Q: An arginine sits at the end of one target helix, beside a glutamate-rich neighbouring helix. How does a nanobody fare against this site on a (2Fe-2S) ferredoxin domain-containing protein from a Leptospiraceae bacterium?

The target: MENYYESHIFVCENQREPGKRISCGNQNSLEIRNYLKSEVKGRGLSKKIRINSSGCLDRCEEGPVLVAYPKGDWFCIHNLEEAERFLENYVYSENKESISNLELKKTRE

The starting nanobody: QVQLVESGGGSVQAGGSLRLSCAASGSTISTYAMAWFRQAPGKGREGVAVIVVRPRYADAVKGRFTISQDNAKNTLYLQMNSLKPEDTAMYYCAAVPLGKYQSGSLSPEPFDYWGQGTQVTVSS

Co-folded model of the target and the binder:
Amino acid sequence: MENYYESHIFVCENQREPGKRISCGNQNSLEIRNYLKSEVKGRGLSKKIRINSSGCLDRCEEGPVLVAYPKGDWFCIHNLEEAERFLENYVYSENKESISNLELKKTRE
Amino acid sequence: QVQLVESGGGSVQAGGSLRLSCAASGSTISTYAMAWFRQAPGKGREGVAVIVVRPRYADAVKGRFTISQDNAKNTLYLQMNSLKPEDTAMYYCAAVPLGKYQSGSLSPEPFDYWGQGTQVTVSS
């Protein structure tokens, strides 16, 4: 089955108000999404790989999360090094096992 | 289909530096995993460095060699510092489409496209 994008990635950019609980991912999520998008665009892959921002994905307590389709895989990406590993090992190649420490459960259990 | 041509090889004394270039044509290198390999006489072809998002190096060259690519010039580079006689080899530029590359691999078998090589000779 062909999809419109080979990889479609949604990065949570949910932010909490100042003075409330600190979300470790709010500013990092924007930086991470911008990095992912810039790297993909710089390689000329934007027609195959789409990086979108999203609001809350109902997993904000697990840190800065993203979900990748069509497989429905979830990841927590805290910094640019982890974003680099995500691109290299998941998006550009099929080496998900090497970044299993970044992967979150796909199901509610 | 990408065509690769290496240059910048030569003879140098131990401790010296060389910079290799790999000019690509026929396709943009931005859609490939790019790598340098080397082959010493009587030995198999061994991986030196590969770059996808971040560079990776063979242990023998870490801290001395730097792989980089300039997508605007369609060129891959290898800066080789602190050269040792053991670095003497024919150096090859290689490419494989990103979707075929197994991340972390310095093995030559996955690579589809190769240059002719450029000789590096390091004397004591």

A: Nothing here is measured; structures and outcomes alike are computed predictions. Numbering runs sequentially along each chain, with no antibody scheme. That arginine, target R43, hydrogen-bonds with binder S30, Y32 and V52. Binder V53 rests against target E84, L87, E88 and Y92, while binder R54 and R56 form salt bridges with target E81 and E88. This design is the first incumbent, the best so far, and every swap is made in the binder.

Q: Is binding lost with Q102->N in CDR3?

A: No, it's predicted to be preserved. Glutamine only grazes target E94 and N95, and the shorter asparagine grazes just N95, so little seems at stake. The incumbent stays.

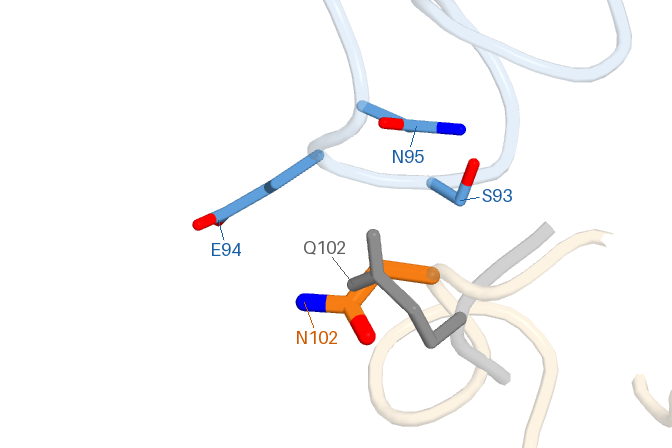
Q102->N near target S93, E94 and N95, with the old side chain gray, the new one orange and target residues blue. Each close-up shows one of several predicted models, with close polar atoms joined by dashes; only those that persist from model to model count as bonds in the text.

Q: How does the candidate with S30->D in CDR1 and Y101->F in CDR3 compare with the incumbent?

A: It probably underperforms, and is dropped. S30 packs against target R43 and hydrogen-bonds to its backbone, while Y101 only brushes target S93. The candidate has no reliable pose, so neither swap can be singled out.

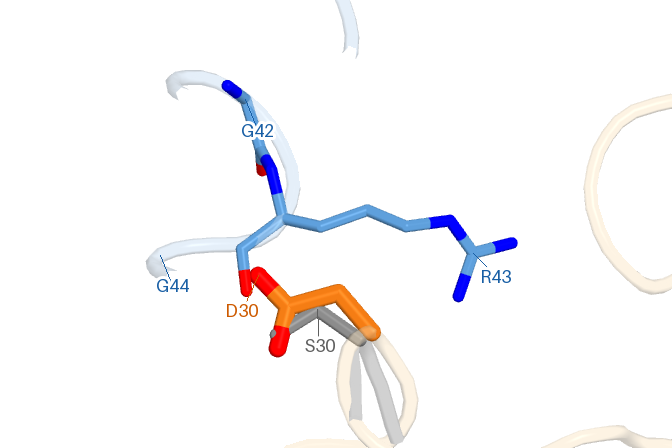
S30->D, overlaid on the earlier pose, beside target G42, R43 and G44.

Q: Is binding impaired by S30->N with R56->Y in CDR2?

A: No, it's predicted to hold about level, so the incumbent remains. Tyrosine cannot reproduce R56's salt bridge to target E88, while asparagine can still hydrogen-bond. The pose is too uncertain to explain the tie.

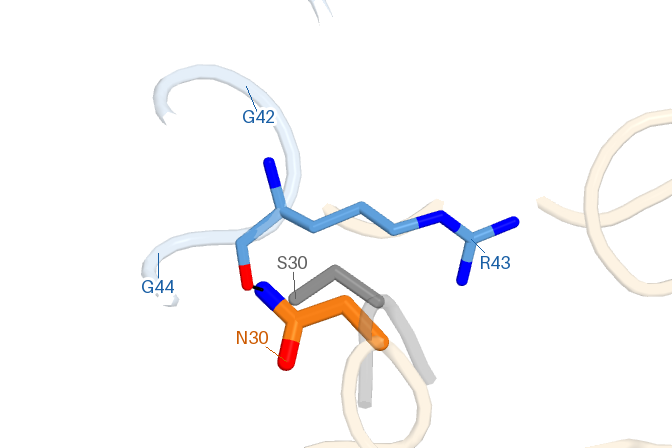
S30->N beside target G42, R43 and G44.

Q: Does V53->L in CDR2 leave the target bound more firmly?

A: Yes, more firmly in the model, making this the new incumbent. Leucine keeps valine's contacts with target L87, E88 and Y92, trades E84 for E39, and adds a backbone hydrogen bond to E88. Its extra reach probably fills the space between the helices better.

The surroundings shift too. Binder T31 meets target L45, and the backbones of binder R54 and G99 bond to target E88 and Y92 respectively. Binder Y32 loses its bond to R43, and binder R56 and S103 lose theirs to E88.

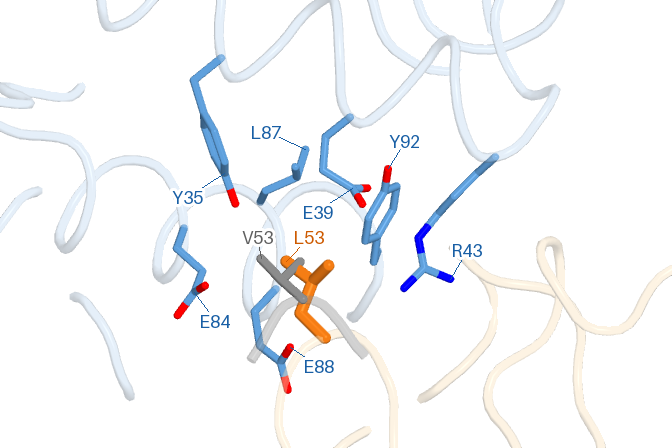
V53->L among target E39, E84, L87, E88 and Y92.

Q: Does L53->E weaken binding?

A: Yes, severely, by prediction, and leucine stays. No dependable pose emerges, but replacing a hydrophobic side chain with a negative charge near target E39 and E88 likely brings repulsion.

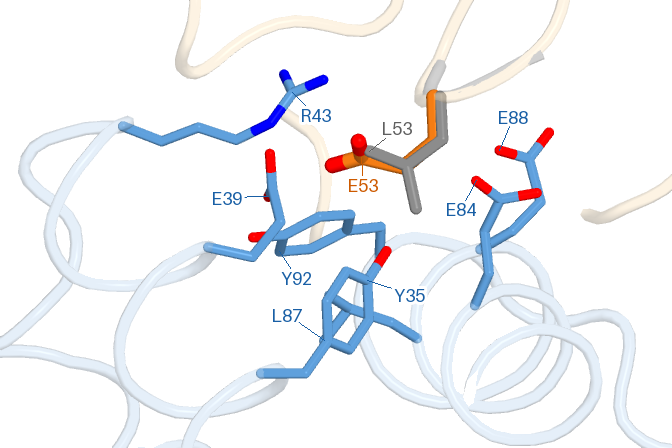
L53->E, overlaid on the earlier pose, among target E39, L87, E88 and Y92.

Q: L53->S with Q102->E: keep or toss?

A: Toss; predicted binding worsens. Serine lacks leucine's packing surface, and glutamate puts an acid where Q102 lies against target E94. Either could hurt, and the pose is unresolved.

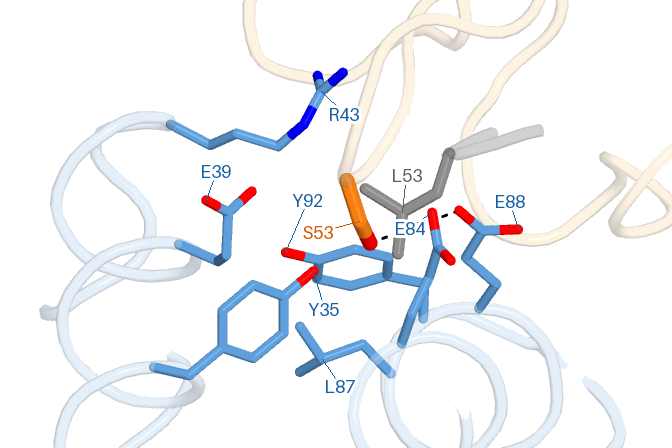
L53->S among target E39, L87, E88 and Y92.

Q: Is binding lost with V52->I in CDR2 and Q102->G?

A: No, a gain is predicted, and this candidate becomes the incumbent. Like valine, isoleucine bonds through its backbone to target R43 and packs against E88 and Y92. Glycine gives up the packing on target E94, merely skimming it and S93. A snugger fit or a freer loop could be responsible; the pair doesn't separate them.

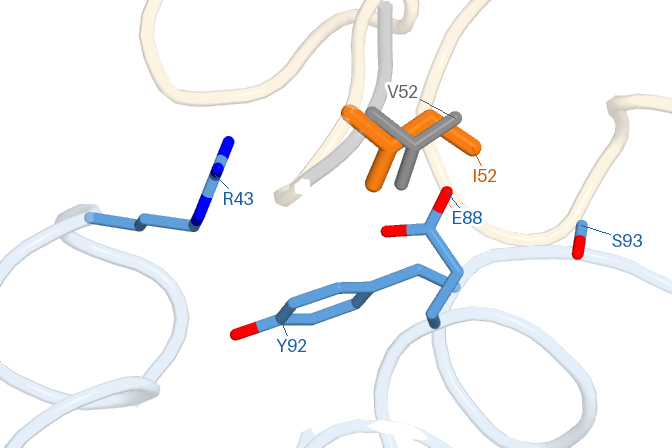
V52->I beside target R43, E88 and Y92.

Q: How does S30->G with S103->T in CDR3 measure up?

A: It probably falls short of the incumbent, which stands. Glycine keeps the backbone bond to target R43 but loses serine's other hydrogen bond and its packing. Threonine, like serine, hardly reaches target E94 and N95, and binder R56 gains a bond to target N89. The losses at 30 are the likelier cause, though not isolated.

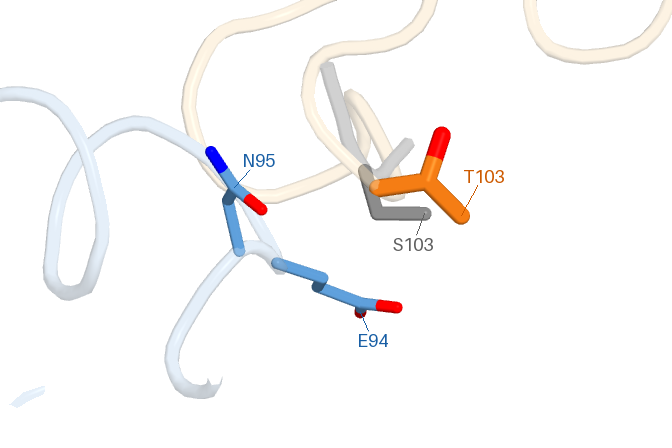
S103->T near target E94 and N95.

Q: Is binding impaired by L98->F in CDR3?

A: Yes, the model has it impaired, so leucine stays. Phenylalanine keeps leucine's packing on target R43 and Y92 and adds L45. The contacts don't explain the decline; perhaps a rigid ring fits less comfortably.

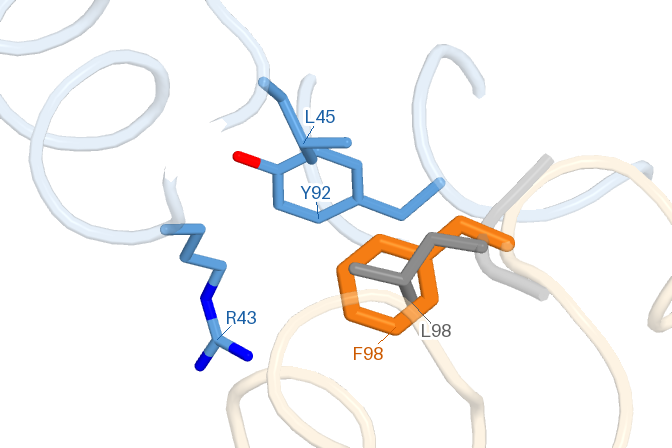
L98->F against target R43, L45 and Y92.

Q: Is the target held more firmly with S103->T and G104->T in CDR3?

A: Yes, a firmer hold is expected, and both swaps enter the incumbent. Glycine at 104 only brushes target N95, whereas threonine packs against target E88. T103 stays peripheral, now near target S93, and binder L98 picks up target L45. The added packing plausibly helps, but neither swap appears alone.

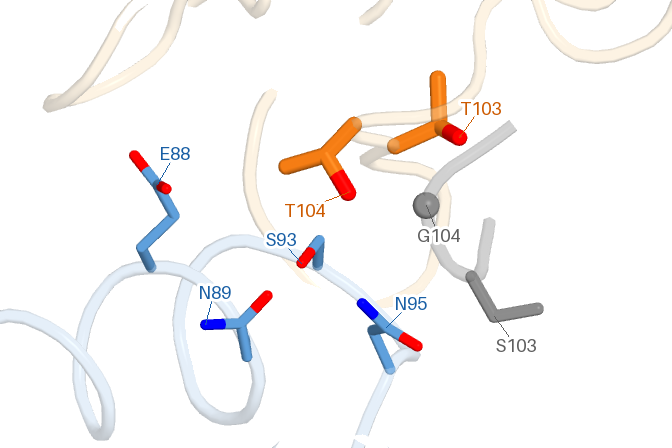
G104->T and S103->T near target E88, N89, S93 and N95, with the old binder overlaid on the new pose.

Q: Do I52->L and R54->K, both in CDR2, weaken binding?

A: Yes, in the prediction, so both are discarded. Leucine makes the same contacts as isoleucine. Lysine retains arginine's salt bridge to target E84 and backbone bond to E88, but no longer packs on E84. That loss, or the altered branching at 52, may matter.

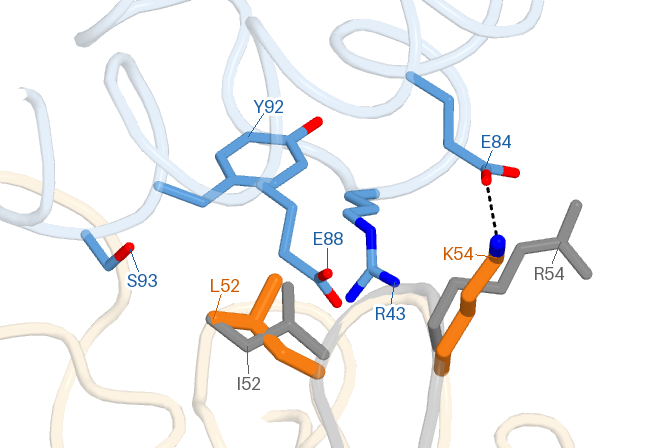
I52->L and R54->K near target R43, E84, E88 and Y92.

Q: S30->E with T104->A: keep or toss?

A: Toss; computed binding worsens sharply. Glutamate forms no salt bridge with target R43 and keeps only the backbone bond. Alanine loses threonine's packing on target E88, and binder L98 leaves target L45, although binder Y101 now meets target S93. With two sites disturbed, the blame can't be divided.

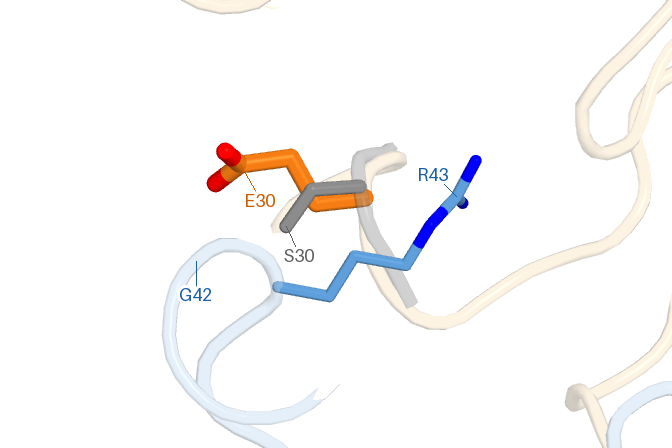
S30->E beside target G42 and R43.

Q: Is binding lost with G102->M?

A: Yes, predicted binding declines, and glycine stays. Glycine barely reaches target Y92, S93 and E94, while methionine adds a bond between its backbone and E94's. That doesn't account for the drop; possibly the loop needs glycine's flexibility.

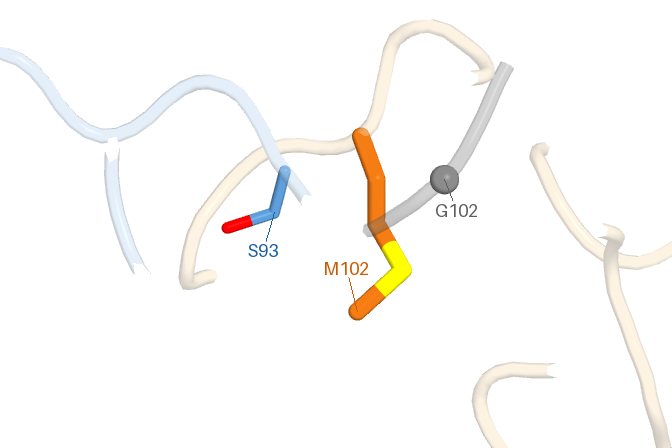
G102->M near target S93, with the old binder overlaid on the new pose.

Q: How does L53->Y compare with the incumbent?

A: It probably underperforms by a wide margin, and is set aside. Leucine nestles among target E39, E84, L87, E88 and Y92. Tyrosine yields no trustworthy pose, and its ring may simply be too large.

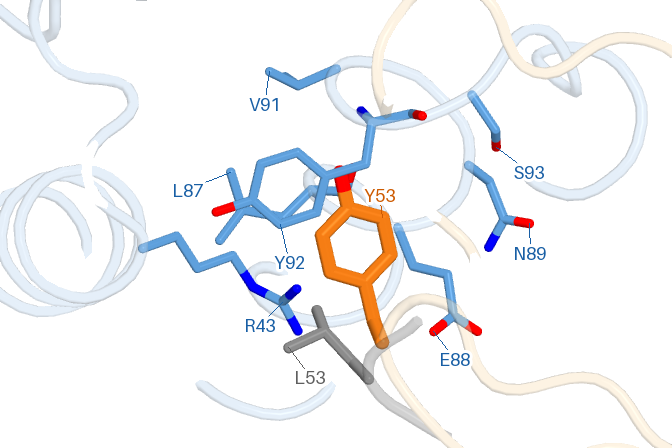
L53->Y, overlaid on the earlier pose, near target R43, L87, E88 and Y92.

Q: Is binding impaired by T31->D in CDR1?

A: Yes, heavily in the model, so threonine remains. It packs against target L45, whereas aspartate only grazes L45 and K48. Binder L98 also loses its packing on target R43 and L45. A charge probably disrupts this small nonpolar cluster.

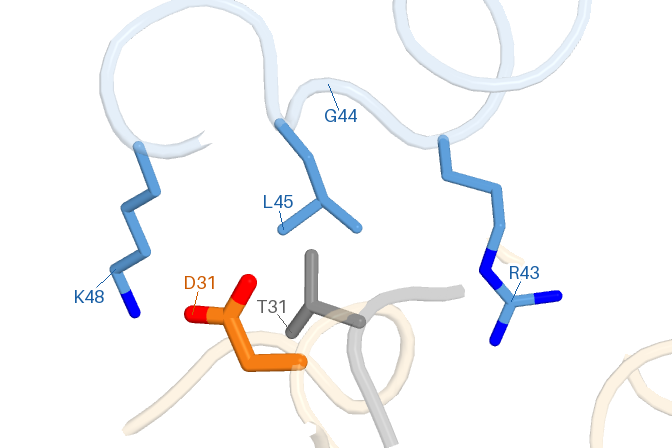
T31->D near target R43, L45 and K48.

Q: Does I52->L with G102->A leave the target bound more firmly?

A: No, less firmly by prediction, and the incumbent holds. Leucine again matches isoleucine's contacts. Alanine goes beyond glycine's light touch, packing on target S93 and bonding backbone to backbone with E94, and binder R56 regains its salt bridge to target E88. These gains leave the decline unexplained.

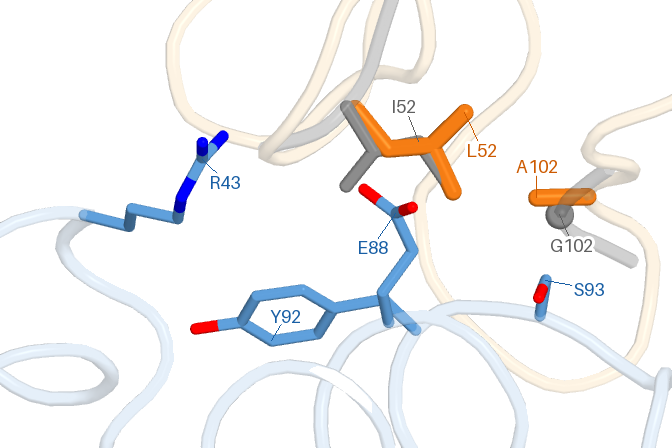
I52->L and G102->A near target R43, E88, Y92 and S93.

Q: Do L53->Y and R54->K weaken binding?

A: Yes, a steep drop is predicted, and neither is kept. Without a credible pose, the fate of leucine's packing and arginine's salt bridge to target E84 is unknown. Tyrosine alone does similar damage, so this says little about lysine.

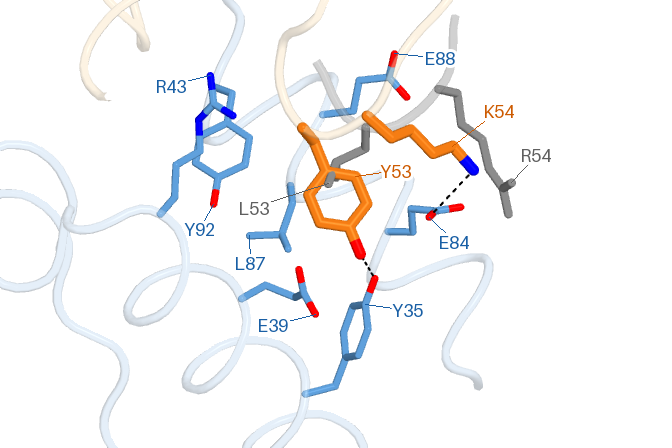
L53->Y and R54->K among target E39, E84, L87, E88 and Y92.

Q: G102->L: keep or toss?

A: Toss; modelled binding worsens. Unlike glycine, leucine packs on target S93 and makes the backbone bond to E94, but binder T104 comes off target E88. A side chain here may reposition the loop unfavorably.

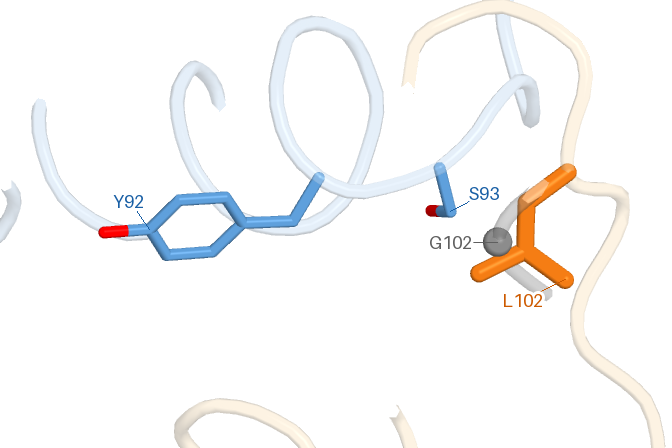
G102->L near target Y92 and S93.

Q: Which design comes out best?

A: The one carrying V52->I, V53->L, Q102->G, S103->T and G104->T. It is predicted to bind far better than the start, with moderate confidence in its interface.

Its sequence: QVQLVESGGGSVQAGGSLRLSCAASGSTISTYAMAWFRQAPGKGREGVAVIILRPRYADAVKGRFTISQDNAKNTLYLQMNSLKPEDTAMYYCAAVPLGKYGTTSLSPEPFDYWGQGTQVTVSS

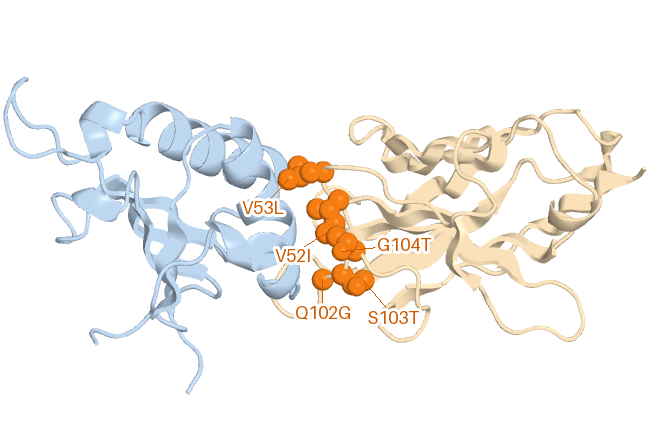
The final complex, with the target pale blue, the binder pale orange and side chains that differ from the start as orange spheres.

Q: What does this target want from a binder?

A: The predictions favor a medium-sized aliphatic side chain at binder 53, with leucine lying against target L87, Y92 and the surrounding glutamates. Beside it, they favor I52 on target R43, E88 and Y92, and R54 paired with target E84. Small, uncharged S30 and T31 suit target R43 and L45, with binder L98 packing alongside. In CDR3, G99 bonds to target Y92's backbone, glycine is preferred at 102, and T104 meets target E88. The support for S30, I52, R54 and T104 comes only from paired swaps.

They disfavor acids at 31 and 53, and possibly 30, aromatic rings at 53 and 98, and methionine or leucine in place of G102. Extra contacts alone don't reliably improve predicted binding.